# Reshaping a nanobody interface, swap by swap

The starting design was a 126-residue nanobody directed at a putative redox protein from Hyphomicrobiales, annotated as a regulator of disulfide bond formation.

Target sequence: MNFDAELDTLGLQCPLPVLKARKRLGEMPAGAVLCLVSDDPLSAIDVPFFCSEAGHELLSSVTEGSAISFLIRKRP

Starting nanobody: EVQLVESGGGVVQPGGSLRLSCAASGFTLSEYIMYWYRQAAGIERELIASIIPDGRSRYVKSVKGRFTISRDNSENTMYLQMNSLRAEDTGLYYCAKTQQPFYSKYLNLTPENDYWGQGTLVTVSS

Structure prediction before any mutation:
Amino acid sequence: MNFDAELDTLGLQCPLPVLKARKRLGEMPAGAVLCLVSDDPLSAIDVPFFCSEAGHELLSSVTEGSAISFLIRKRP
Amino acid sequence: EVQLVESGGGVVQPGGSLRLSCAASGFTLSEYIMYWYRQAAGIERELIASIIPDGRSRYVKSVKGRFTISRDNSENTMYLQMNSLRAEDTGLYYCAKTQQPFYSKYLNLTPENDYWGQGTLVTVSS
Repeated sequence: MNFDAELDTLGLQCPLPVLKARKRLGEMPAGAVLCLVSDDPLSAIDVPFFCSEAGHELLSSVTEGSAISFLIRKRP
Repeated sequence: EVQLVESGGGVVQPGGSLRLSCAASGFTLSEYIMYWYRQAAGIERELIASIIPDGRSRYVKSVKGRFTISRDNSENTMYLQMNSLRAEDTGLYYCAKTQQPFYSKYLNLTPENDYWGQGTLVTVSS
């Protein structure tokens, strides 16, 4: 899937991946897609909660080893 | 056959407490991400709590500090302890699980791929 920005948070623990994603998404236009990469297992529940509360759309998640790649579409 | 059966709902006064149960069969509950959702009339289902295999959990702001998710692996059952209930907590409460185990190579975290129970009704009225 295509994305407009990538945010590498490997090695960072929650809440940092979501905090950085919030900041980056705040700088992006509506409908733009962020690829967030995290290897903290807690991101598997933190990221969906963040998307739900902020109104962003979680388009996909793909796990590869310990890393999870999230595609998040910024709310309209 | 995978089944999720919620129970423990009922009518309670504001400020009261209820404990919901989600009995799971056909899979090992502790291997999956498990969720509690609720749905008030005319509103989309709202994710309110989740728990991962290592026991860590998250809550939506409106219930944080009042609701506690837990599980009993020996009984293959998840719980939602709901304290300090408010009228706005009224709704149908569902448990759900991810389609794949948490440590699966292809874990999909979008809600449309989750398995859902039938729900248990919580009514908070004065």

Residues are numbered sequentially along each chain, without an antibody numbering scheme. All structures and binding changes here were computed by a model, not measured.

The nanobody sat mainly on a helical stretch of the target. Its I33 in CDR1 and S50, I52 and R58 in CDR2 gathered around target I45, while framework residues L47 and V60 met target F49. Binder R56 and R58 formed salt bridges with target D40 and D46, respectively. In CDR3, F102 rested on target P41 and A44, and L109 reached from target A44 to the strand residues S61 and F70.

Each trial was built on the best design so far, called the baseline, and compared with it.

## CDR3 along the target's strands

Trial 1 introduced S104F+L107T, and the predicted affinity held about steady. Both new residues made backbone hydrogen bonds to target T63, while those from binder positions 107 and 109 to target S61 disappeared. One attachment along the strand seems to have been traded for another of similar value. The starting design remained the baseline.

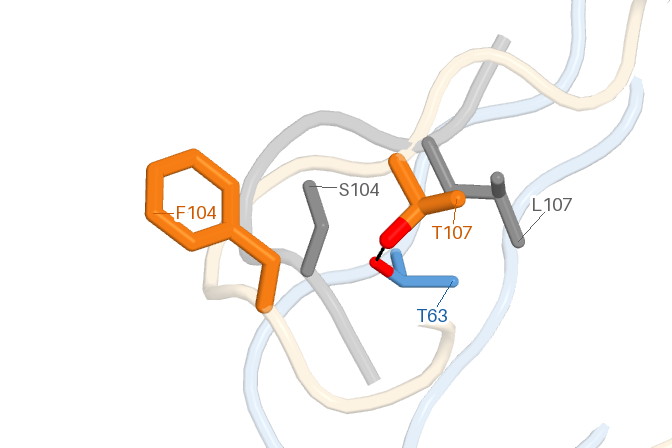
S104F+L107T beside target T63, with old side chains in gray, new ones in orange and target residues in blue. The close-ups each come from a single predicted structure, whose polar contacts are dashed; the text goes by what most predictions agree on, which may be fewer bonds.

## Around the target's helical face

For I52M+T110D in trial 2, the model expected binding to fall sharply. Binder I52 had nestled against target P41, L42 and I45, and T110 had grazed target L58 and L59. The variant could not be placed reliably, so its contacts were unknown. A more flexible side chain at 52 or a charge beside two leucines could each have been costly.

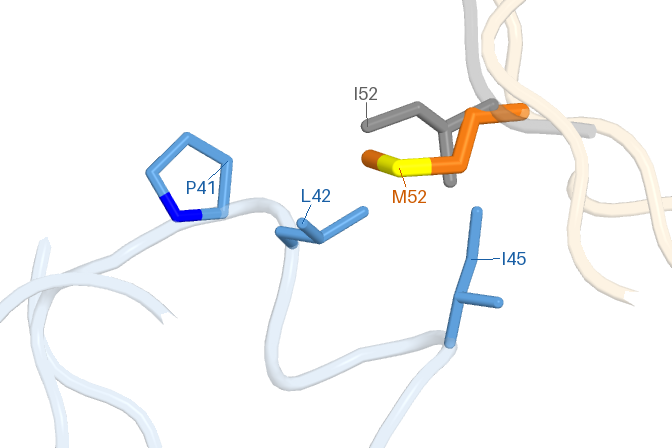
I52M with target P41, L42 and I45.

For the R58Y+L109R variant of trial 3, the computed strength of binding shrank greatly, and no dependable pose emerged. Binder R58 had lain across target L42, I45 and F49 while pairing with D46, a salt bridge tyrosine cannot make. The other swap put a charge where leucine had met the nonpolar target A44 and F70. Either might explain the loss.

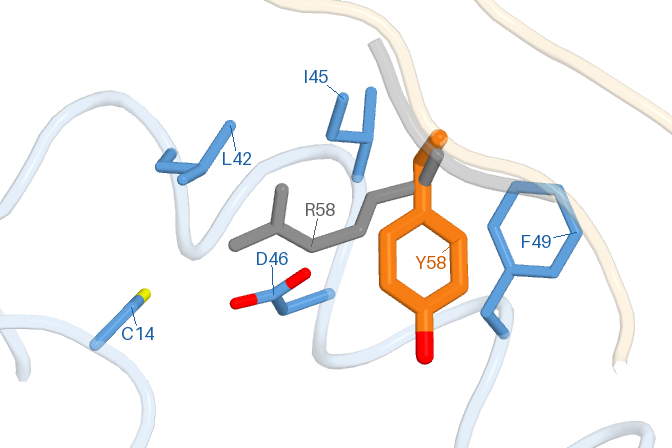
R58Y laid onto the earlier pose, with target L42, I45, D46 and F49.

In trial 4, the I33W+S50K variant's predicted engagement with the target faded severely. Binder I33 and S50 had both pressed on target I45, with S50 also meeting target F49. Both replacements were larger, and lysine added a charge beside hydrophobic residues. Crowding was a plausible cause, though there was no trustworthy pose to confirm it.

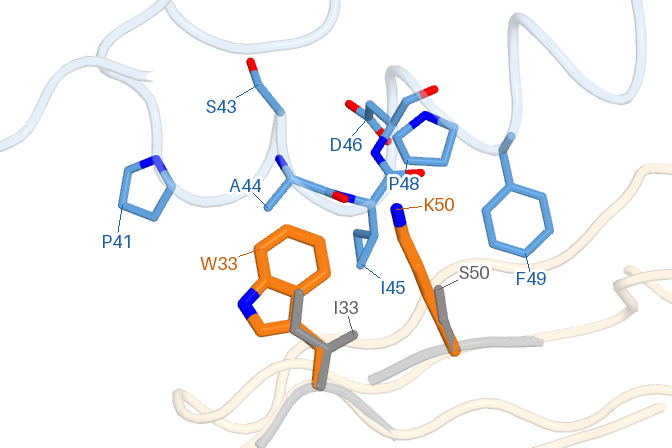
I33W+S50K laid onto the earlier pose, with target residues including P41, I45 and F49.

With S50M+S104I introduced in trial 5, modelled affinity dropped steeply, leaving the binder's placement uncertain. Binder S104 had only brushed target T63, whereas S50 had sat directly against target I45 and F49. Methionine suits such neighbors chemically, so its size may have been the trouble, although the CDR3 swap could have contributed.

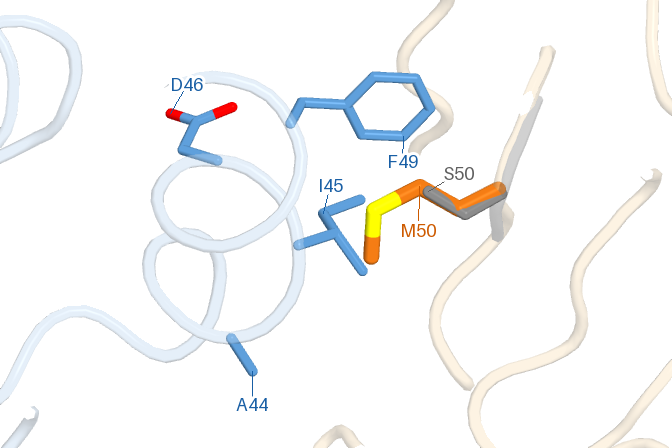
S50M laid onto the earlier pose, with target A44, I45, D46 and F49.

## CDR2 and the rim of the interface

Compared with the baseline, the binder carrying S57Y+Y106N in trial 6 showed a predicted gain in affinity. Position 57 skimmed target I45 before and after, position 106 had no lasting target contact in either form, and binder L107 lost its backbone hydrogen bond to target S61. These contacts did not explain the gain. Both swaps were carried forward as the new baseline.

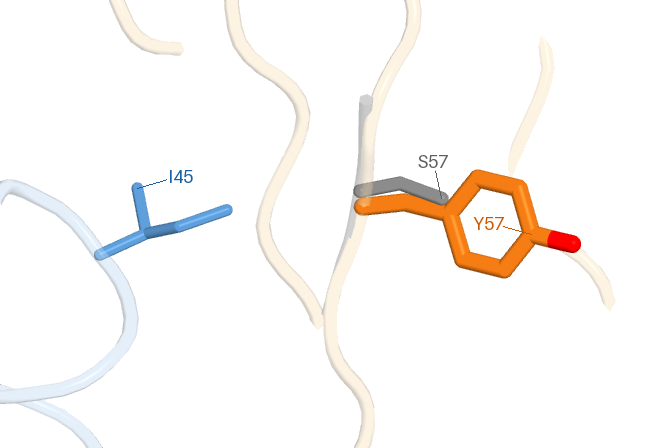
S57Y beside target I45.

For R56N+Y59W in trial 7, the model expected far weaker binding and found no convincing pose. In the baseline, binder R56 leaned on target L42, and Y59 lightly touched target F49 and E53. Asparagine may have been too short to cover the leucine, or tryptophan too bulky for the rim.

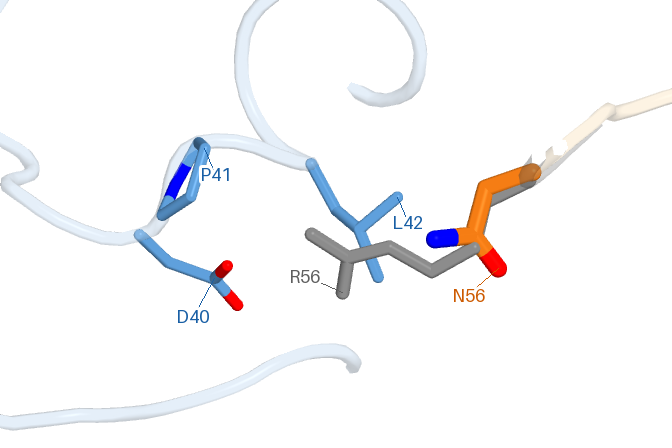
R56N with target D40, P41 and L42.

For S50N, made alone in trial 8, the computed strength of binding shrank drastically. Serine had fitted against target I45 and F49, but with asparagine the complex could no longer be modelled with confidence. This trial isolated position 50, and suggested that even a modestly larger polar group was hard to accommodate there.

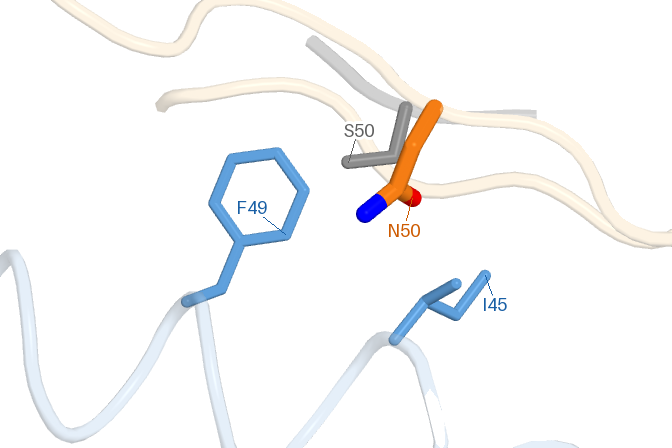
S50N with target I45 and F49.

The S50L+K105L variant of trial 9 was predicted to engage the target far more weakly, again without a reliable pose. Binder K105 had made only glancing contact with target T63, and its share of the loss was unknown. Charged, polar and hydrophobic replacements for S50 had now all accompanied large losses, pointing to limited room beside target I45 and F49.

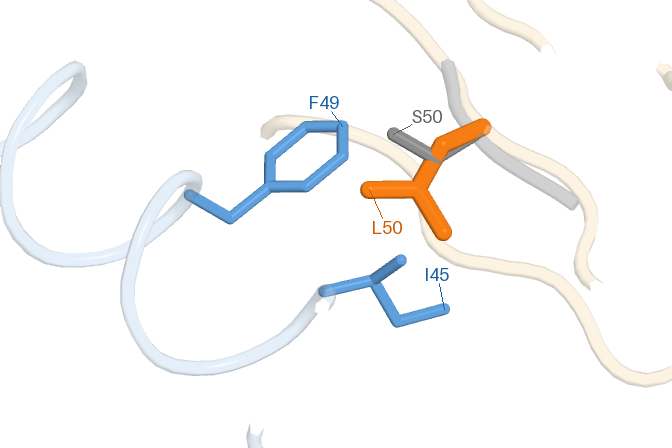
S50L laid onto the earlier pose, with target I45 and F49.

With Y57T+N108D introduced in trial 10, predicted affinity fell. Position 57 still skimmed target I45, position 108 still brushed target S61, and binder V60 even gained contact with target F49. The contacts gave no clear cause, so the lost aromatic ring and the added negative charge both remained suspects.

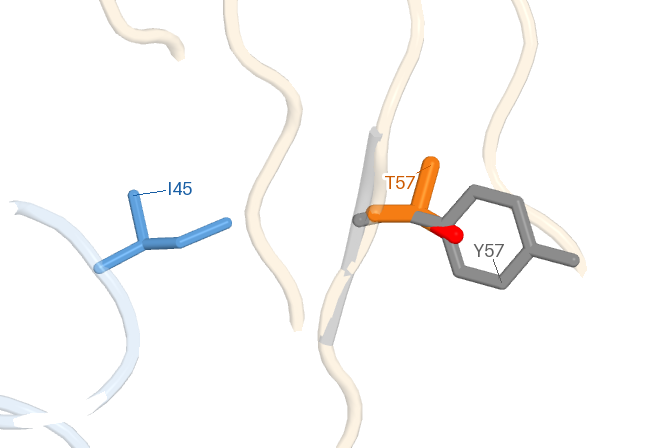
Y57T beside target I45.

Against the baseline, the binder carrying I52L in trial 11 showed essentially no change in modelled affinity. Leucine covered target L42 and I45 as isoleucine had, and binder L109 picked up target I68. The site appeared to accept either of these equally sized hydrophobic residues. The swap was not kept.

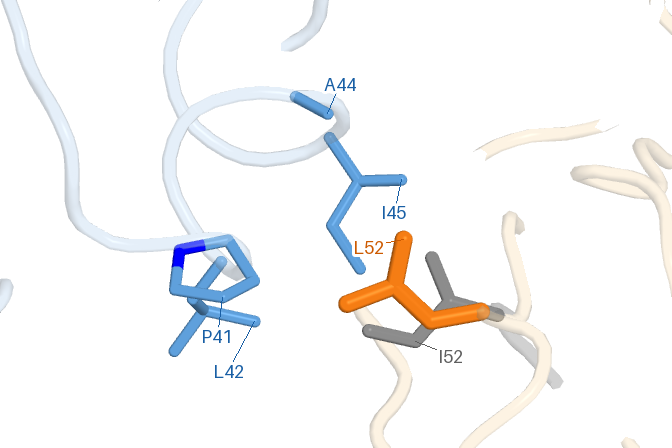
I52L with target P41, L42, A44 and I45.

For R58Y+T110G in trial 12, the model expected binding to fall heavily and could not settle on a pose. Tyrosine again removed the charge that had paired with target D46, while glycine removed the side chain of a residue resting on target L58. A second large loss with R58Y cast suspicion on that swap, though it had a companion each time.

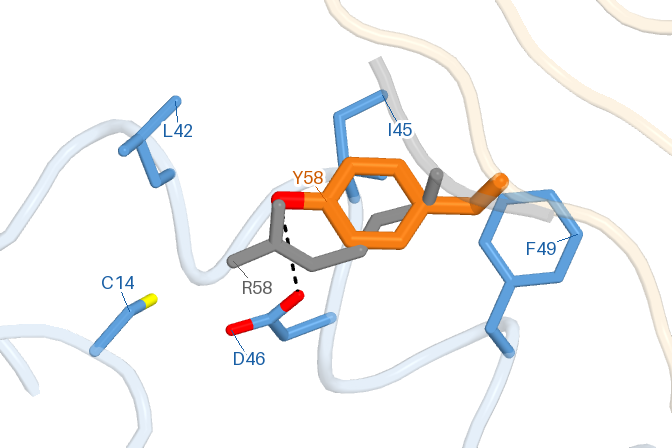
R58Y with target L42, I45, D46 and F49.

In trial 13, the I52L+Y59V variant's predicted engagement with the target intensified. Binder L52 held target L42 and I45, and L109 again gained target I68. At position 59, valine kept tyrosine's faint contact with target F49 but not with E53. Since I52L alone had been neutral, Y59V apparently made the difference, by itself or together with L52, for reasons the contacts left unclear. Both swaps entered the baseline.

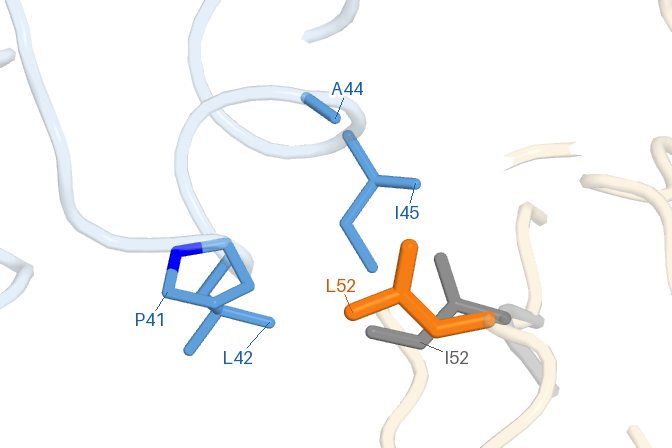
I52L among target P41, L42, A44 and I45.

## The base of CDR3

With D114L introduced in trial 14, computed affinity rose. Neither aspartate nor leucine kept steady contact with the target, so any effect was presumably indirect. Replacing the charge with a hydrophobic group might have changed how CDR3 was held. The swap joined the baseline.

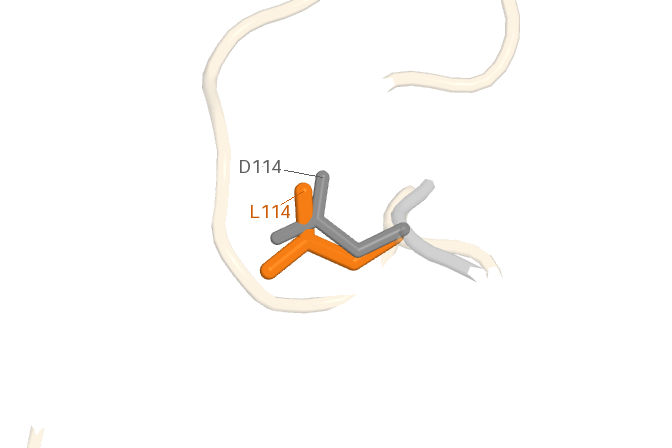
D114L, with no target residue close enough to be drawn.

## CDR2 against target L42, I45 and D46

For the L52I+V59Y variant of trial 15, the predicted strength of binding shrank. These swaps restored the original residues: I52 still met target L42 and I45, and Y59 regained its light touch on target E53. The contacts hardly differed, but the reversal supported the value of the L52 and V59 pair with L114 present.

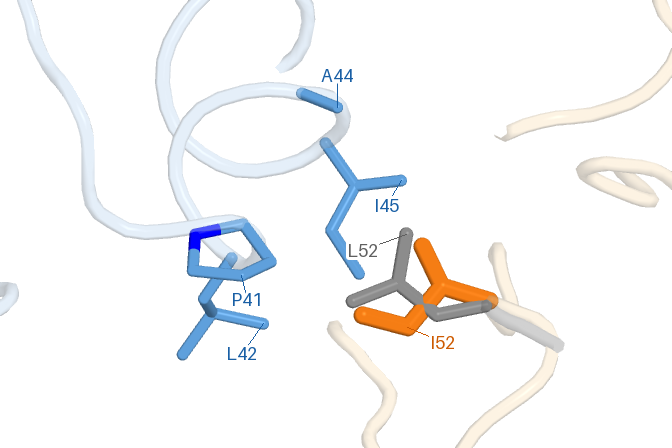
L52I with target P41, L42, A44 and I45.

Compared with the baseline, the binder carrying R58T+L107Y in trial 16 showed a large loss of predicted affinity. Threonine kept target I45 and F49 but lost L42, and a hydrogen bond replaced the salt bridge to target D46. Binder Y107 settled against target T63, to which binder S104 and N106 gained backbone hydrogen bonds. Meanwhile, binder I33, L47 and L109 lost contact with target I45, S52 and I68, respectively. The added grip on the strand seemingly could not offset a loosened center.

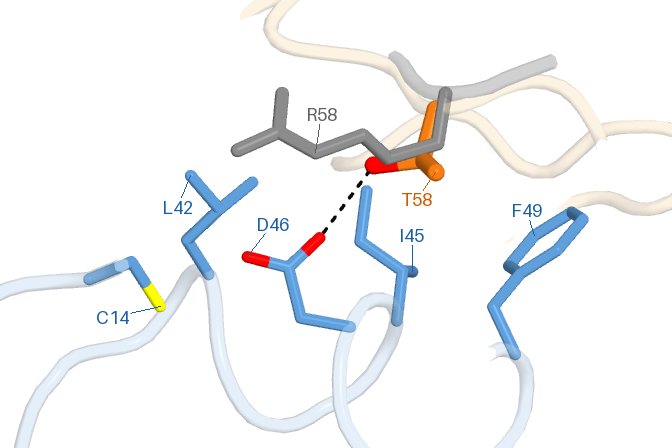
R58T with target L42, I45, D46 and F49.

For R56L+R58A in trial 17, the model expected binding to fall sharply, and no credible pose remained. Both binder arginines had lain against target L42, and R58 had also reached target I45, F49 and D46. Alanine offers neither that reach nor the charge, which probably mattered, although R56L could have shared the blame.

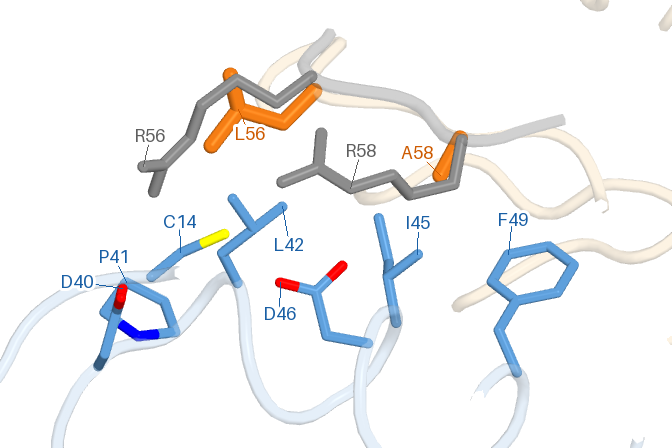
R56L+R58A with target residues including D40, L42, I45, D46 and F49.

## The whole interface

The best design was the baseline set in trial 14, carrying I52L+S57Y+Y59V+Y106N+D114L. It was predicted to bind far better than the starting design, and its interface was modelled with confidence.

Final nanobody: EVQLVESGGGVVQPGGSLRLSCAASGFTLSEYIMYWYRQAAGIERELIASILPDGRYRVVKSVKGRFTISRDNSENTMYLQMNSLRAEDTGLYYCAKTQQPFYSKNLNLTPENLYWGQGTLVTVSS

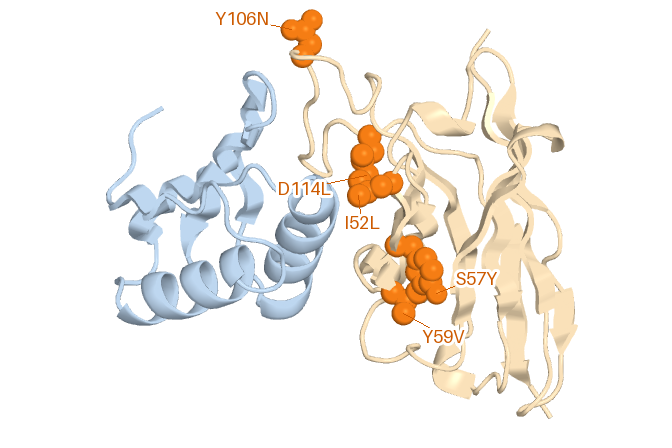
The final complex, with the target in pale blue, the binder in pale orange and side chains that differ from the start as orange spheres.

The predictions favored a binder that covers target L42, I45 and F49 closely without crowding them. That meant hydrophobic I33 and L47, leucine or isoleucine at 52, a small serine at 50, and arginine at 58, long enough to cross the patch and pair with target D46. Binder R56 added cover for target L42. In CDR3, nonpolar F102 rested on target P41 and A44, while L109 met target A44, I68 and F70 and made a backbone hydrogen bond to target S61. Most of these positions were never changed alone, so their preferences were inferred.

The predicted gains came from designs that preserved this core chemistry and altered its surroundings: Y57 with N106, V59 with L52, and L114. The clearest things to avoid were a larger side chain at binder position 50 and the loss of arginine at 58, since every variant with either change was predicted to bind far more weakly.